Designing a nanobody against a Phyllobacteriaceae N-acetyltransferase

The chemical problem at this site was that acidic side chains, nonpolar patches and exposed backbone lay side by side, mostly on loops. A binder had to cover prolines and leucines without stranding the neighbouring carboxylates, which are costly to strip of water. The target was an N-acetyltransferase from Phyllobacteriaceae, possibly a single domain of it, and the binder was a nanobody. All structures and changes in binding were computational predictions, and none was checked by experiment.

Target sequence: MVGSVESAHWRAMTPEDVDEVDRIAQIVHPGLPEDRDVLAEKLKLHPEGCFILSNSADGTTLGYLFSHPWKAADAPDLDRLIGELPEPEVYYIHDIALLPAARGLRAGHTASRMIEAHARELGFERMALVSVNNSTGFWVQQGFRIFQVPELAAKLETYGCDAVYMTRILAENPA

Starting nanobody: QVQLQESGGGLVQAGGSLRLSCAASGNIDDFGTMGWYRQAPGKEREFVAAIRRSGTALYADSVKGRFTISRDNAKNTVYLQMNSLKPEDTAVYYCASGGRSYWGQGTQVTVSS

Here is the predicted structure of the unmutated complex.
């Protein structure tokens, strides 16, 4: 039996990482198989919001994240190319995907803090996401709360039966 | 405005085979990945198989080695060949596309013991 990963760090995603991102997406999101080009597009559109979780010992990829600007009260269509990012209103966390080997490293918490810092640096006052796979409790701990958008209900169903839209207001100075 | 129509379901004895078809029509932007899902009575809908535009296939563990997904992009049709069927494969099978934005009406597969 192989032991757990001892440590990992987030690093900027590069085009060479996309094949491994695709592999991890198939493992973490088996019921939502998106085309490789849809994943690769995130890196093209907003490379500064795309990261890889790397095993500090051997450099193997343990996860990835995508984040980017988006419209308020909206979510991207799954498995569709965006083309161009819309006029920015919120900073959107698109996906954080972690392999089981990365559990226990607080990588999701670290990712949330890193994305928050990035969003503040860009001048955003709000962040948003769609929580899936029973992740709402985690995001509440990160300062997000459920925000009802009746017009989004049909799109949320495509994300999963437990999908909810969540937002977080970024204060100029954290309280 | 995309329509998906499944066909090929029915009643079959355990160990038998069925082939499902899903024909896509309408305002077709590139469909990308197309897939099959199933829902047994009293259970949640679950992923079965998907096939990318490139032809790369993905399978749920429960069906690997028994089911084969394929696509004919000229006809915008996806097929699911189901071999070595088991009673636990009994479900309504749904075709989906567009990141699960488009669903067919479903086709019943019943596997008798």
């Amino acid at each position: 039996m192989v032991g757990s990963v001892e440590s990992a760090h987030w690093r900027a995603m590069t085009p060479e990482d996309v094949d491994e991102v695709d592999r991890i997406a198939q493992i973490v999101h088996p019921g939502l198989p998106e085309d490789r080009d849809v994943l690769a597009e995130k890196l093209k559109l907003h490379p500064e919001g795309c990261f890889i979780l790397s095993n500090s010992a051997d450099g193997t990829t343990l996860g990835y994240l995508f984040s980017h600007p988006w419209k308020a009260a909206d979510a991207p269509d799954l498995d569709r190319l965006i083309g161009e990012l819309p006029e920015p209103e919120v900073y959107y966390i698109h996906d954080i995907a972690l392999l089981p080997a990365a559990r226990g490293l607080r990588a999701g918490h670290t990712a949330s803090r890193m994305i928050e810092a990035h969003a503040r640096e860009l001048g955003f006052e709000r962040m948003a996401l769609v929580s899936v796979n029973n992740s709402t409790g985690f995001w509440v701990q990160q300062g997000f709360r459920i925000f009802q958008v009746p017009e989004l209900a049909a799109k949320l169903e495509t994300y999963g039966c437990d999908a909810v839209y969540m937002t977080r207001i970024l204060a100029e100075n954290p309280a | 405005q995309v329509q998906l129509q499944e066909s090929g379901g029915g009643l079959v004895q355990a160990g038998g085979s069925l082939r499902l078809s899903c024909a896509a029509s309408g305002n077709i932007d590139d469909f990308g990945t197309m897939g099959w899902y199933r829902q047994a009575p009293g259970k949640e809908r679950e992923f079965v198989a998907a096939i990318r535009r490139s032809g790369t296939a993905l399978y749920a563990d429960s069906v690997k080695g028994r089911f084969t997904i394929s696509r004919d992009n000229a006809k915008n049709t996806v097929y699911l060949q189901m071999n070595s069927l088991k009673p636990e494969d009994t479900a309504v099978y749904y075709c989906a596309s567009g990141g699960r934005s488009y669903w067919g009406q479903g086709t019943q597969v019943t596997v008798s013991s």

Residues are numbered sequentially along each chain, not by an antibody scheme. Every mutation was in the nanobody, and each variant was built from and compared with the current lead, initially the starting design.

Variant 1. Arg100→Pro changed a CDR3 residue that lay against target Leu32 and hydrogen-bonded to the backbone of Gly31, Thr158 and Tyr159. The variant was predicted to bind worse, and no reliable complex emerged. Proline has no hydrogen-bond donor and little reach, so it probably could not tie these two stretches of the target together.

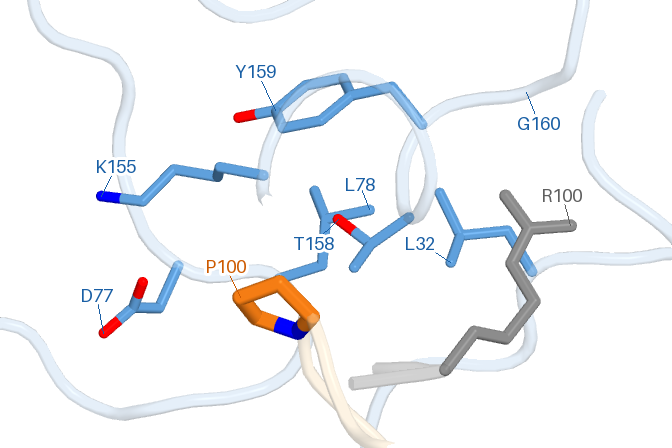
Arg100→Pro overlaid on the earlier pose near target Leu32, Thr158 and Tyr159, with the old side chain gray, the new one orange and target residues blue. In every panel, a dashed line is a polar contact in that particular model; a bond that most other predictions lack is treated as absent in the text.

Variant 2. Gly98→Val added a side chain in CDR3 where the glycine only grazed target Leu78. This was expected to hurt badly, and the nanobody could not be placed with confidence. The loop may have needed glycine's small size or its unusual backbone freedom.

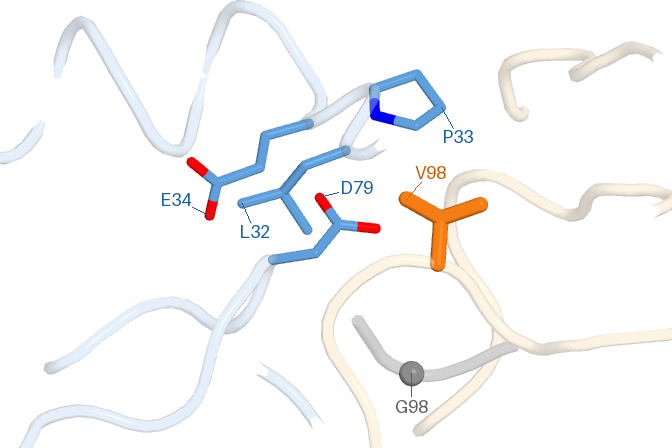
Gly98→Val overlaid on the earlier pose near target Leu32, Pro33, Glu34 and Asp79.

Variant 3. Gly32→Phe, Arg53→Lys, Gly99→Val and Tyr102→Asp came together. Arg53 in CDR2 had formed a salt bridge with target Asp35. The others made only glancing contact: Gly32 with Asp35 and Asp79, Gly99 with Leu78, Asp79 and Thr158, and Tyr102 with Arg80. The set was predicted to be deleterious. It gave no dependable pose, and no single mutation could be blamed.

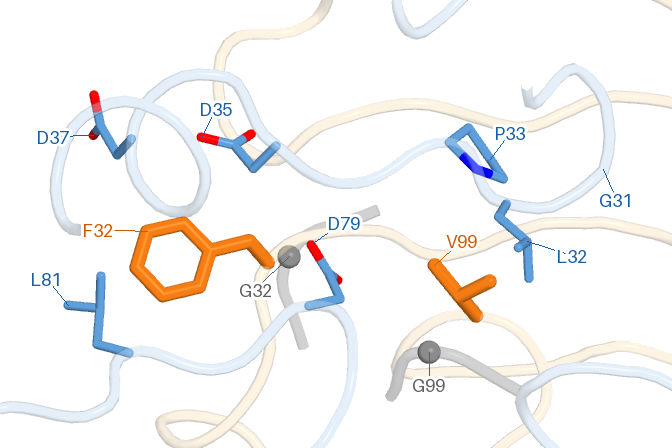
Gly99→Val and Gly32→Phe, with target residues including Leu32, Asp35, Asp79 and Leu81.

Variant 4. Ser101→Thr added a methyl group to a CDR3 residue that brushed target Thr158. The prediction was for worse binding. Threonine made no closer contact. Elsewhere, nanobody Arg53 gained a salt bridge to target Asp37, but nanobody Thr33 lost its packing on Pro33 and its hydrogen bond to Asp35. The branched side chain may have shifted the loops without adding anything itself.

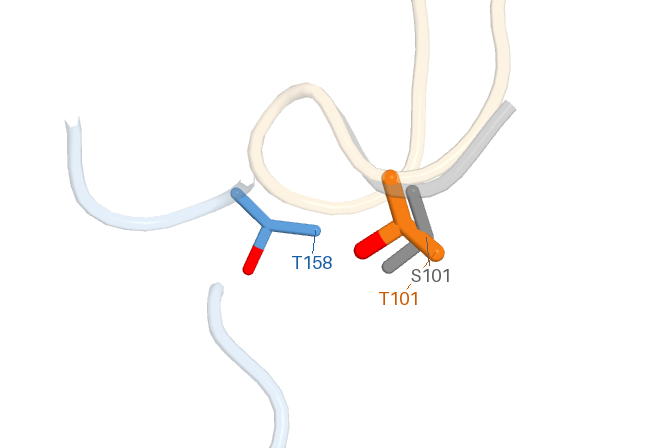
Ser101→Thr beside target Thr158.

Variant 5. Arg53→Tyr replaced the salt-bridge partner of target Asp35. Binding was predicted to be far worse, with no credible pose. A neutral ring cannot balance a carboxylate, which suggested that this position needed its positive charge.

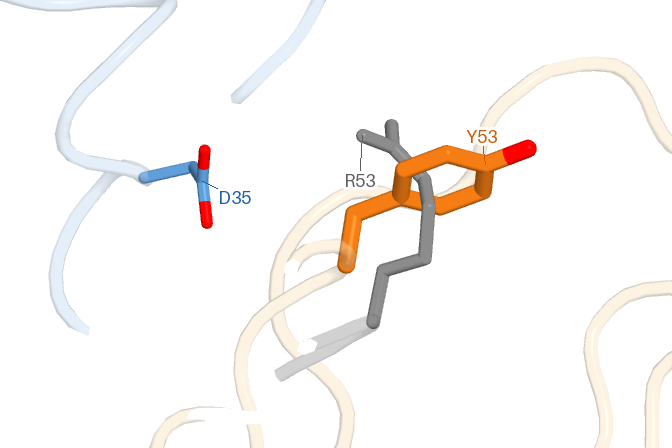
Arg53→Tyr beside target Asp35.

Variant 6. Ser101→Arg put a long, charged side chain in place of the serine that skimmed target Thr158. It was predicted to bind far better and became the current lead. Arg101 lay against target Asp77 and Arg80 and hydrogen-bonded to the backbone of Leu78, while nanobody Thr33 and Tyr37 picked up contacts with Leu32. Arginine apparently reached a loop that serine and threonine could not, and this seemed to outweigh the nearby like charge of Arg80.

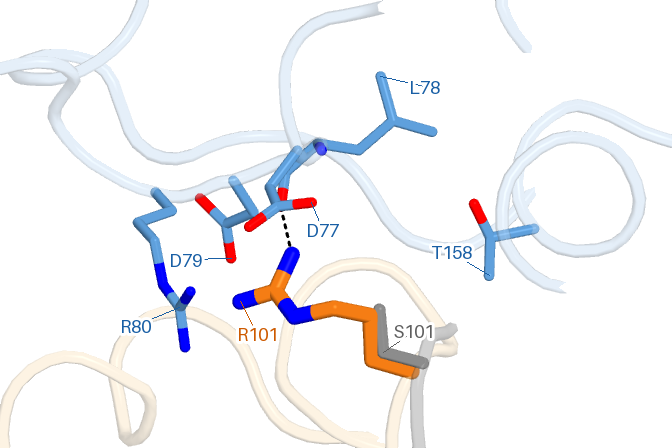
Ser101→Arg with target Asp77, Leu78, Asp79, Arg80 and Thr158.

Variant 7. Gly32→Tyr and Thr33→Val in CDR1 accompanied Thr56→Ser and Leu58→Thr in CDR2. Gly32 had grazed target Asp35 and Asp79. Thr33 had rested on Leu32 and Pro33, with hydrogen bonds to Asp35, to the Pro33 backbone and, through its own backbone, to Asp79. Thr56 had no stable contact, and Leu58 leaned on Pro33. The combination was expected to help, and all four mutations were carried forward.

Tyr32 now covered target Asp35, Val38 and Leu81. Val33 nestled against Pro33, Glu34, Asp35 and Asp79, keeping the backbone bond to Asp79. Thr58 hydrogen-bonded to Gln26, while Ser56 stayed clear of the target. Broader packing may have repaid the lost polar contacts, but the individual contributions could not be separated.

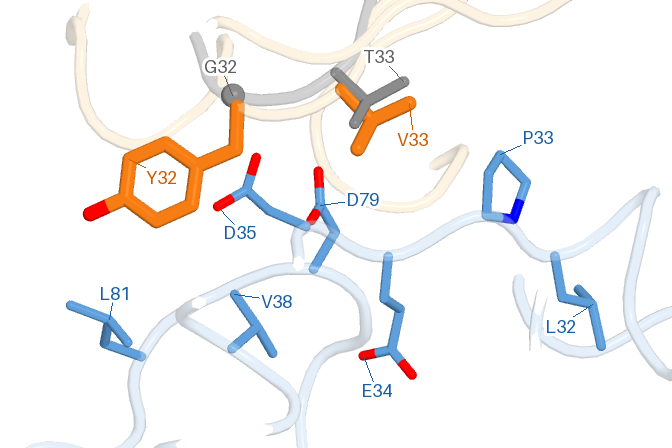
Thr33→Val and Gly32→Tyr, with target residues including Pro33, Asp35, Val38, Asp79 and Leu81.

Variant 8. Val33→Thr, Arg52→Gln, Gly98→Val and Arg101→Phe were combined. Val33 had sat against target Pro33 to Asp35 and Asp79, Arg52 against Gln26, and Arg101 against Asp77, Leu78 and Arg80, while Gly98 skimmed Leu78 and Asp79. The variant was predicted to be strongly deleterious and yielded no trustworthy complex. Gly98→Val had already been damaging alone, although removing two arginines from an acidic interface may have contributed.

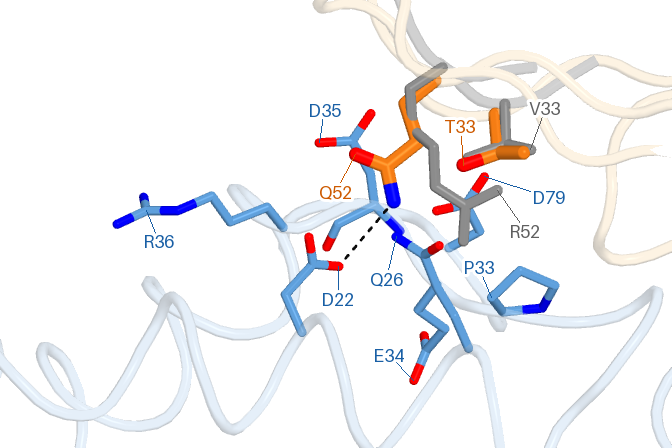
Val33→Thr and Arg52→Gln, with target residues including Asp22, Gln26, Pro33 and Asp79.

Variant 9. Tyr32→Ser, Thr58→Met, Gly99→Ala and Arg101→Tyr came next. Tyr32 had covered target Asp35, Val38 and Leu81, Thr58 had bonded to Gln26, Gly99 had grazed Leu78, Asp79 and Thr158, and Arg101 had engaged Asp77, Leu78 and Arg80. Together they were expected to hurt severely. Ser32 hydrogen-bonded to Asp35 and Asp79 but left Val38 and Leu81. Met58 rested on Gln26 and Pro33, Ala99 on Leu78, and Tyr101 on Thr158. The new contacts apparently did not replace those of Tyr32 and Arg101, though no mutation was isolated.

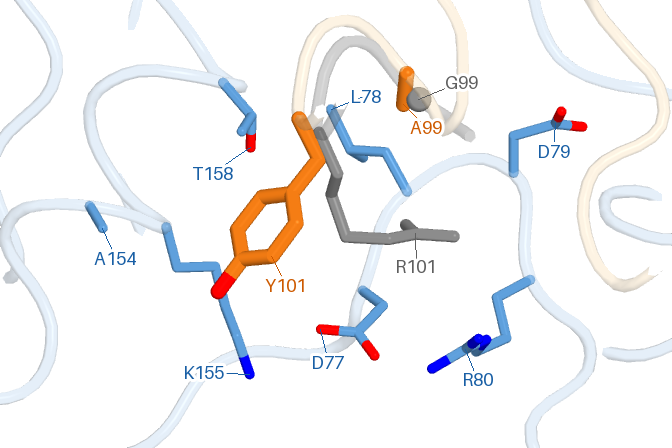
Arg101→Tyr and Gly99→Ala, with target residues including Asp77, Leu78, Arg80 and Thr158.

Variant 10. Val33→Tyr enlarged the residue seated against target Pro33, Glu34, Asp35 and Asp79. This variant was predicted to bind worse. Tyrosine kept Pro33 and Asp79 but lost Glu34 and Asp35, and nanobody Ala50 came away from Pro33. The ring was probably too bulky for a space that suited valine.

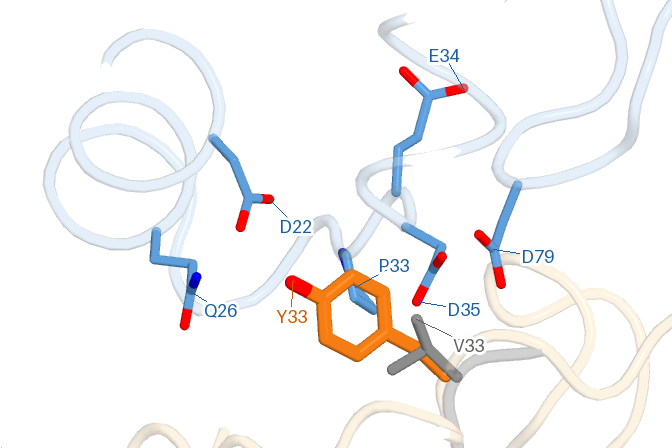
Val33→Tyr, with target residues including Pro33, Glu34, Asp35 and Asp79.

Variant 11. Arg100→Glu reversed the charge of a residue that lay on target Leu32 and bonded to the Gly31 backbone. The reversal was predicted to be highly deleterious. Glutamate still touched Leu32 but lost the hydrogen bond, and nanobody Val33 and Ala50 slipped off Pro33. Like proline, its side chain could not donate to a backbone carbonyl, and its charge probably clashed with the acidic surface.

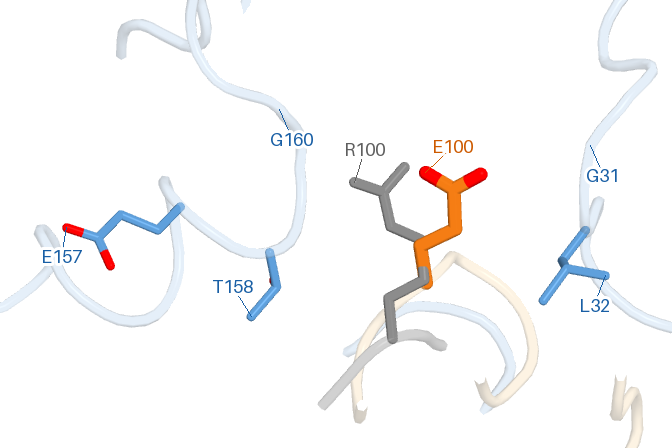
Arg100→Glu with target Gly31, Leu32, Glu157, Thr158 and Gly160.

Variant 12. Gly98→Ile replaced the glycine that lightly touched target Leu78 and Asp79. Much worse binding was predicted, and the pose was unresolved. As with valine, a branched side chain seemed incompatible with the space or the shape of the loop.

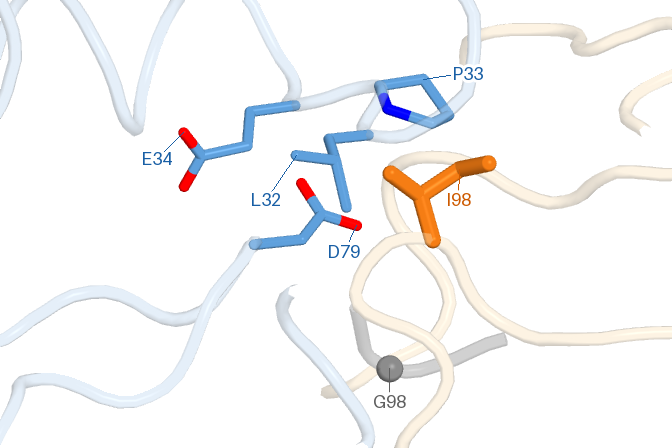
Gly98→Ile overlaid on the earlier pose near target Leu32, Pro33, Glu34 and Asp79.

Variant 13. Tyr102→Arg altered a CDR3 residue at the edge of the interface, just brushing target Arg80. It was expected to hurt. Arg102 found no lasting contact, and nanobody Arg100 lost its bond to Gly31. The tyrosine may have supported the loop, since opposite charges here both appeared in poorer variants.

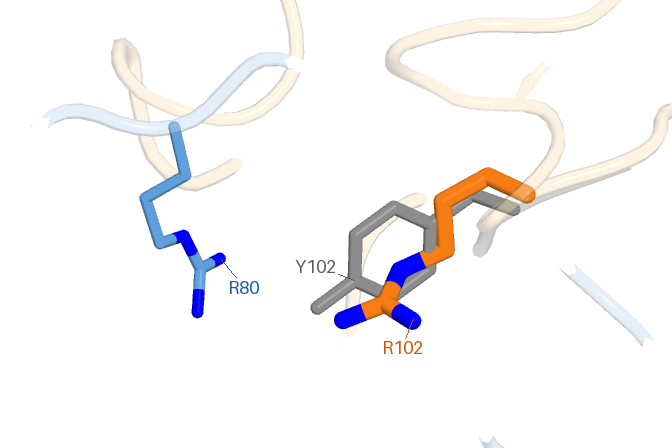
Tyr102→Arg near target Arg80.

Variant 14. Asp29→Trp, Val33→Pro, Thr58→Ile and Gly99→Phe were introduced together. Asp29 and Gly99 had both grazed target Asp79, Val33 had packed there and bonded to it through the backbone, and Thr58 had bonded to Gln26. The variant was predicted to bind far worse, and no convincing complex formed. Proline lacks a backbone NH and isoleucine a hydroxyl, while the rings could have crowded the site, so the cause remained open.

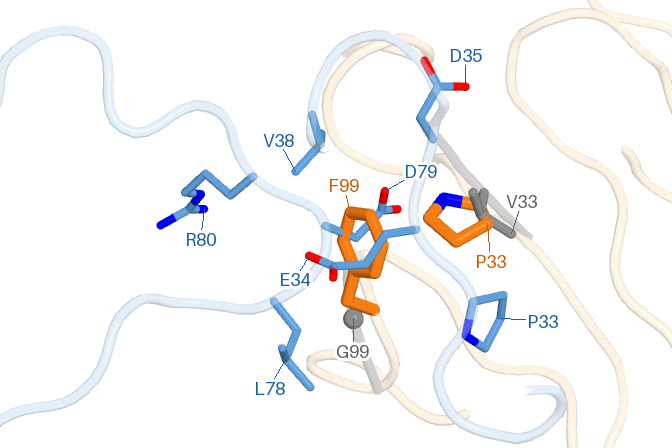
Gly99→Phe and Val33→Pro overlaid on the earlier pose near target residues including Pro33, Asp35, Leu78 and Asp79.

Variant 15. Phe31→Ile changed a CDR1 residue with no persistent target contact. It was predicted to be beneficial and was kept. Isoleucine made no steady contact either, but neighbouring Tyr32 now rested on target Asp79. The contacts explained little here, and an indirect adjustment of CDR1 was only a possibility.

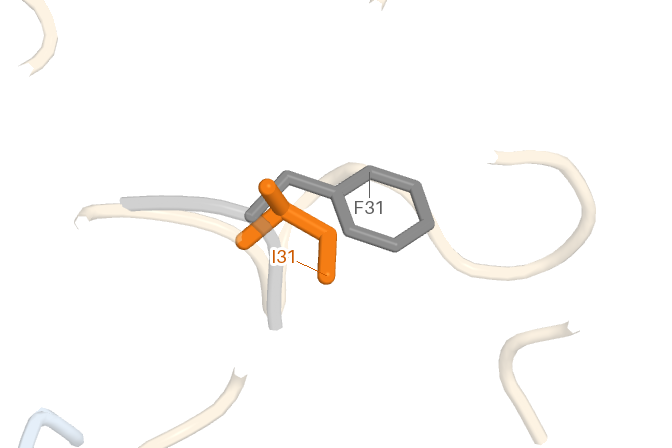
Phe31→Ile, with no target residue close enough to be drawn.

The best design overall was variant 15, carrying Phe31→Ile, Gly32→Tyr, Thr33→Val, Thr56→Ser, Leu58→Thr and Ser101→Arg. Its interface was modelled with confidence, and it was predicted to bind far better than the start.

Final nanobody: QVQLQESGGGLVQAGGSLRLSCAASGNIDDIYVMGWYRQAPGKEREFVAAIRRSGSATYADSVKGRFTISRDNAKNTVYLQMNSLKPEDTAVYYCASGGRRYWGQGTQVTVSS

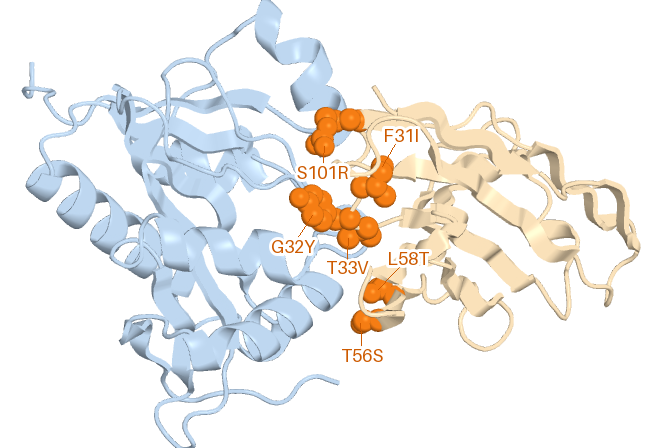
The final complex, with the target pale blue, the nanobody pale orange and side chains that differ from the start as orange spheres.

The predictions favored arginines with specific partners on this target. Nanobody Arg53 paired with Asp35 and Asp37, Arg100 bonded to the backbone of Gly31 and Thr158, and Arg101 reached the loop from Asp77 to Arg80. Compact residues suited the surface around target Pro33, with nanobody Val33 and Ala50 against it and the Val33 backbone bonded to Asp79. Nanobody Tyr32, never tested alone, spread over Asp35, Asp79 and Leu81. Around this core, framework Tyr37 and Phe47 met target Gly31, nanobody Arg52 and Thr58 met Gln26, and nanobody Asp30 paired with Arg80.

The predictions argued against branched side chains in place of nanobody Gly98, a large ring at 33, and trading away the arginines at 53, 100 or 101. They also disfavored an extra arginine at 102: even on this acidic site, added positive charge appeared to help only where it found a partner.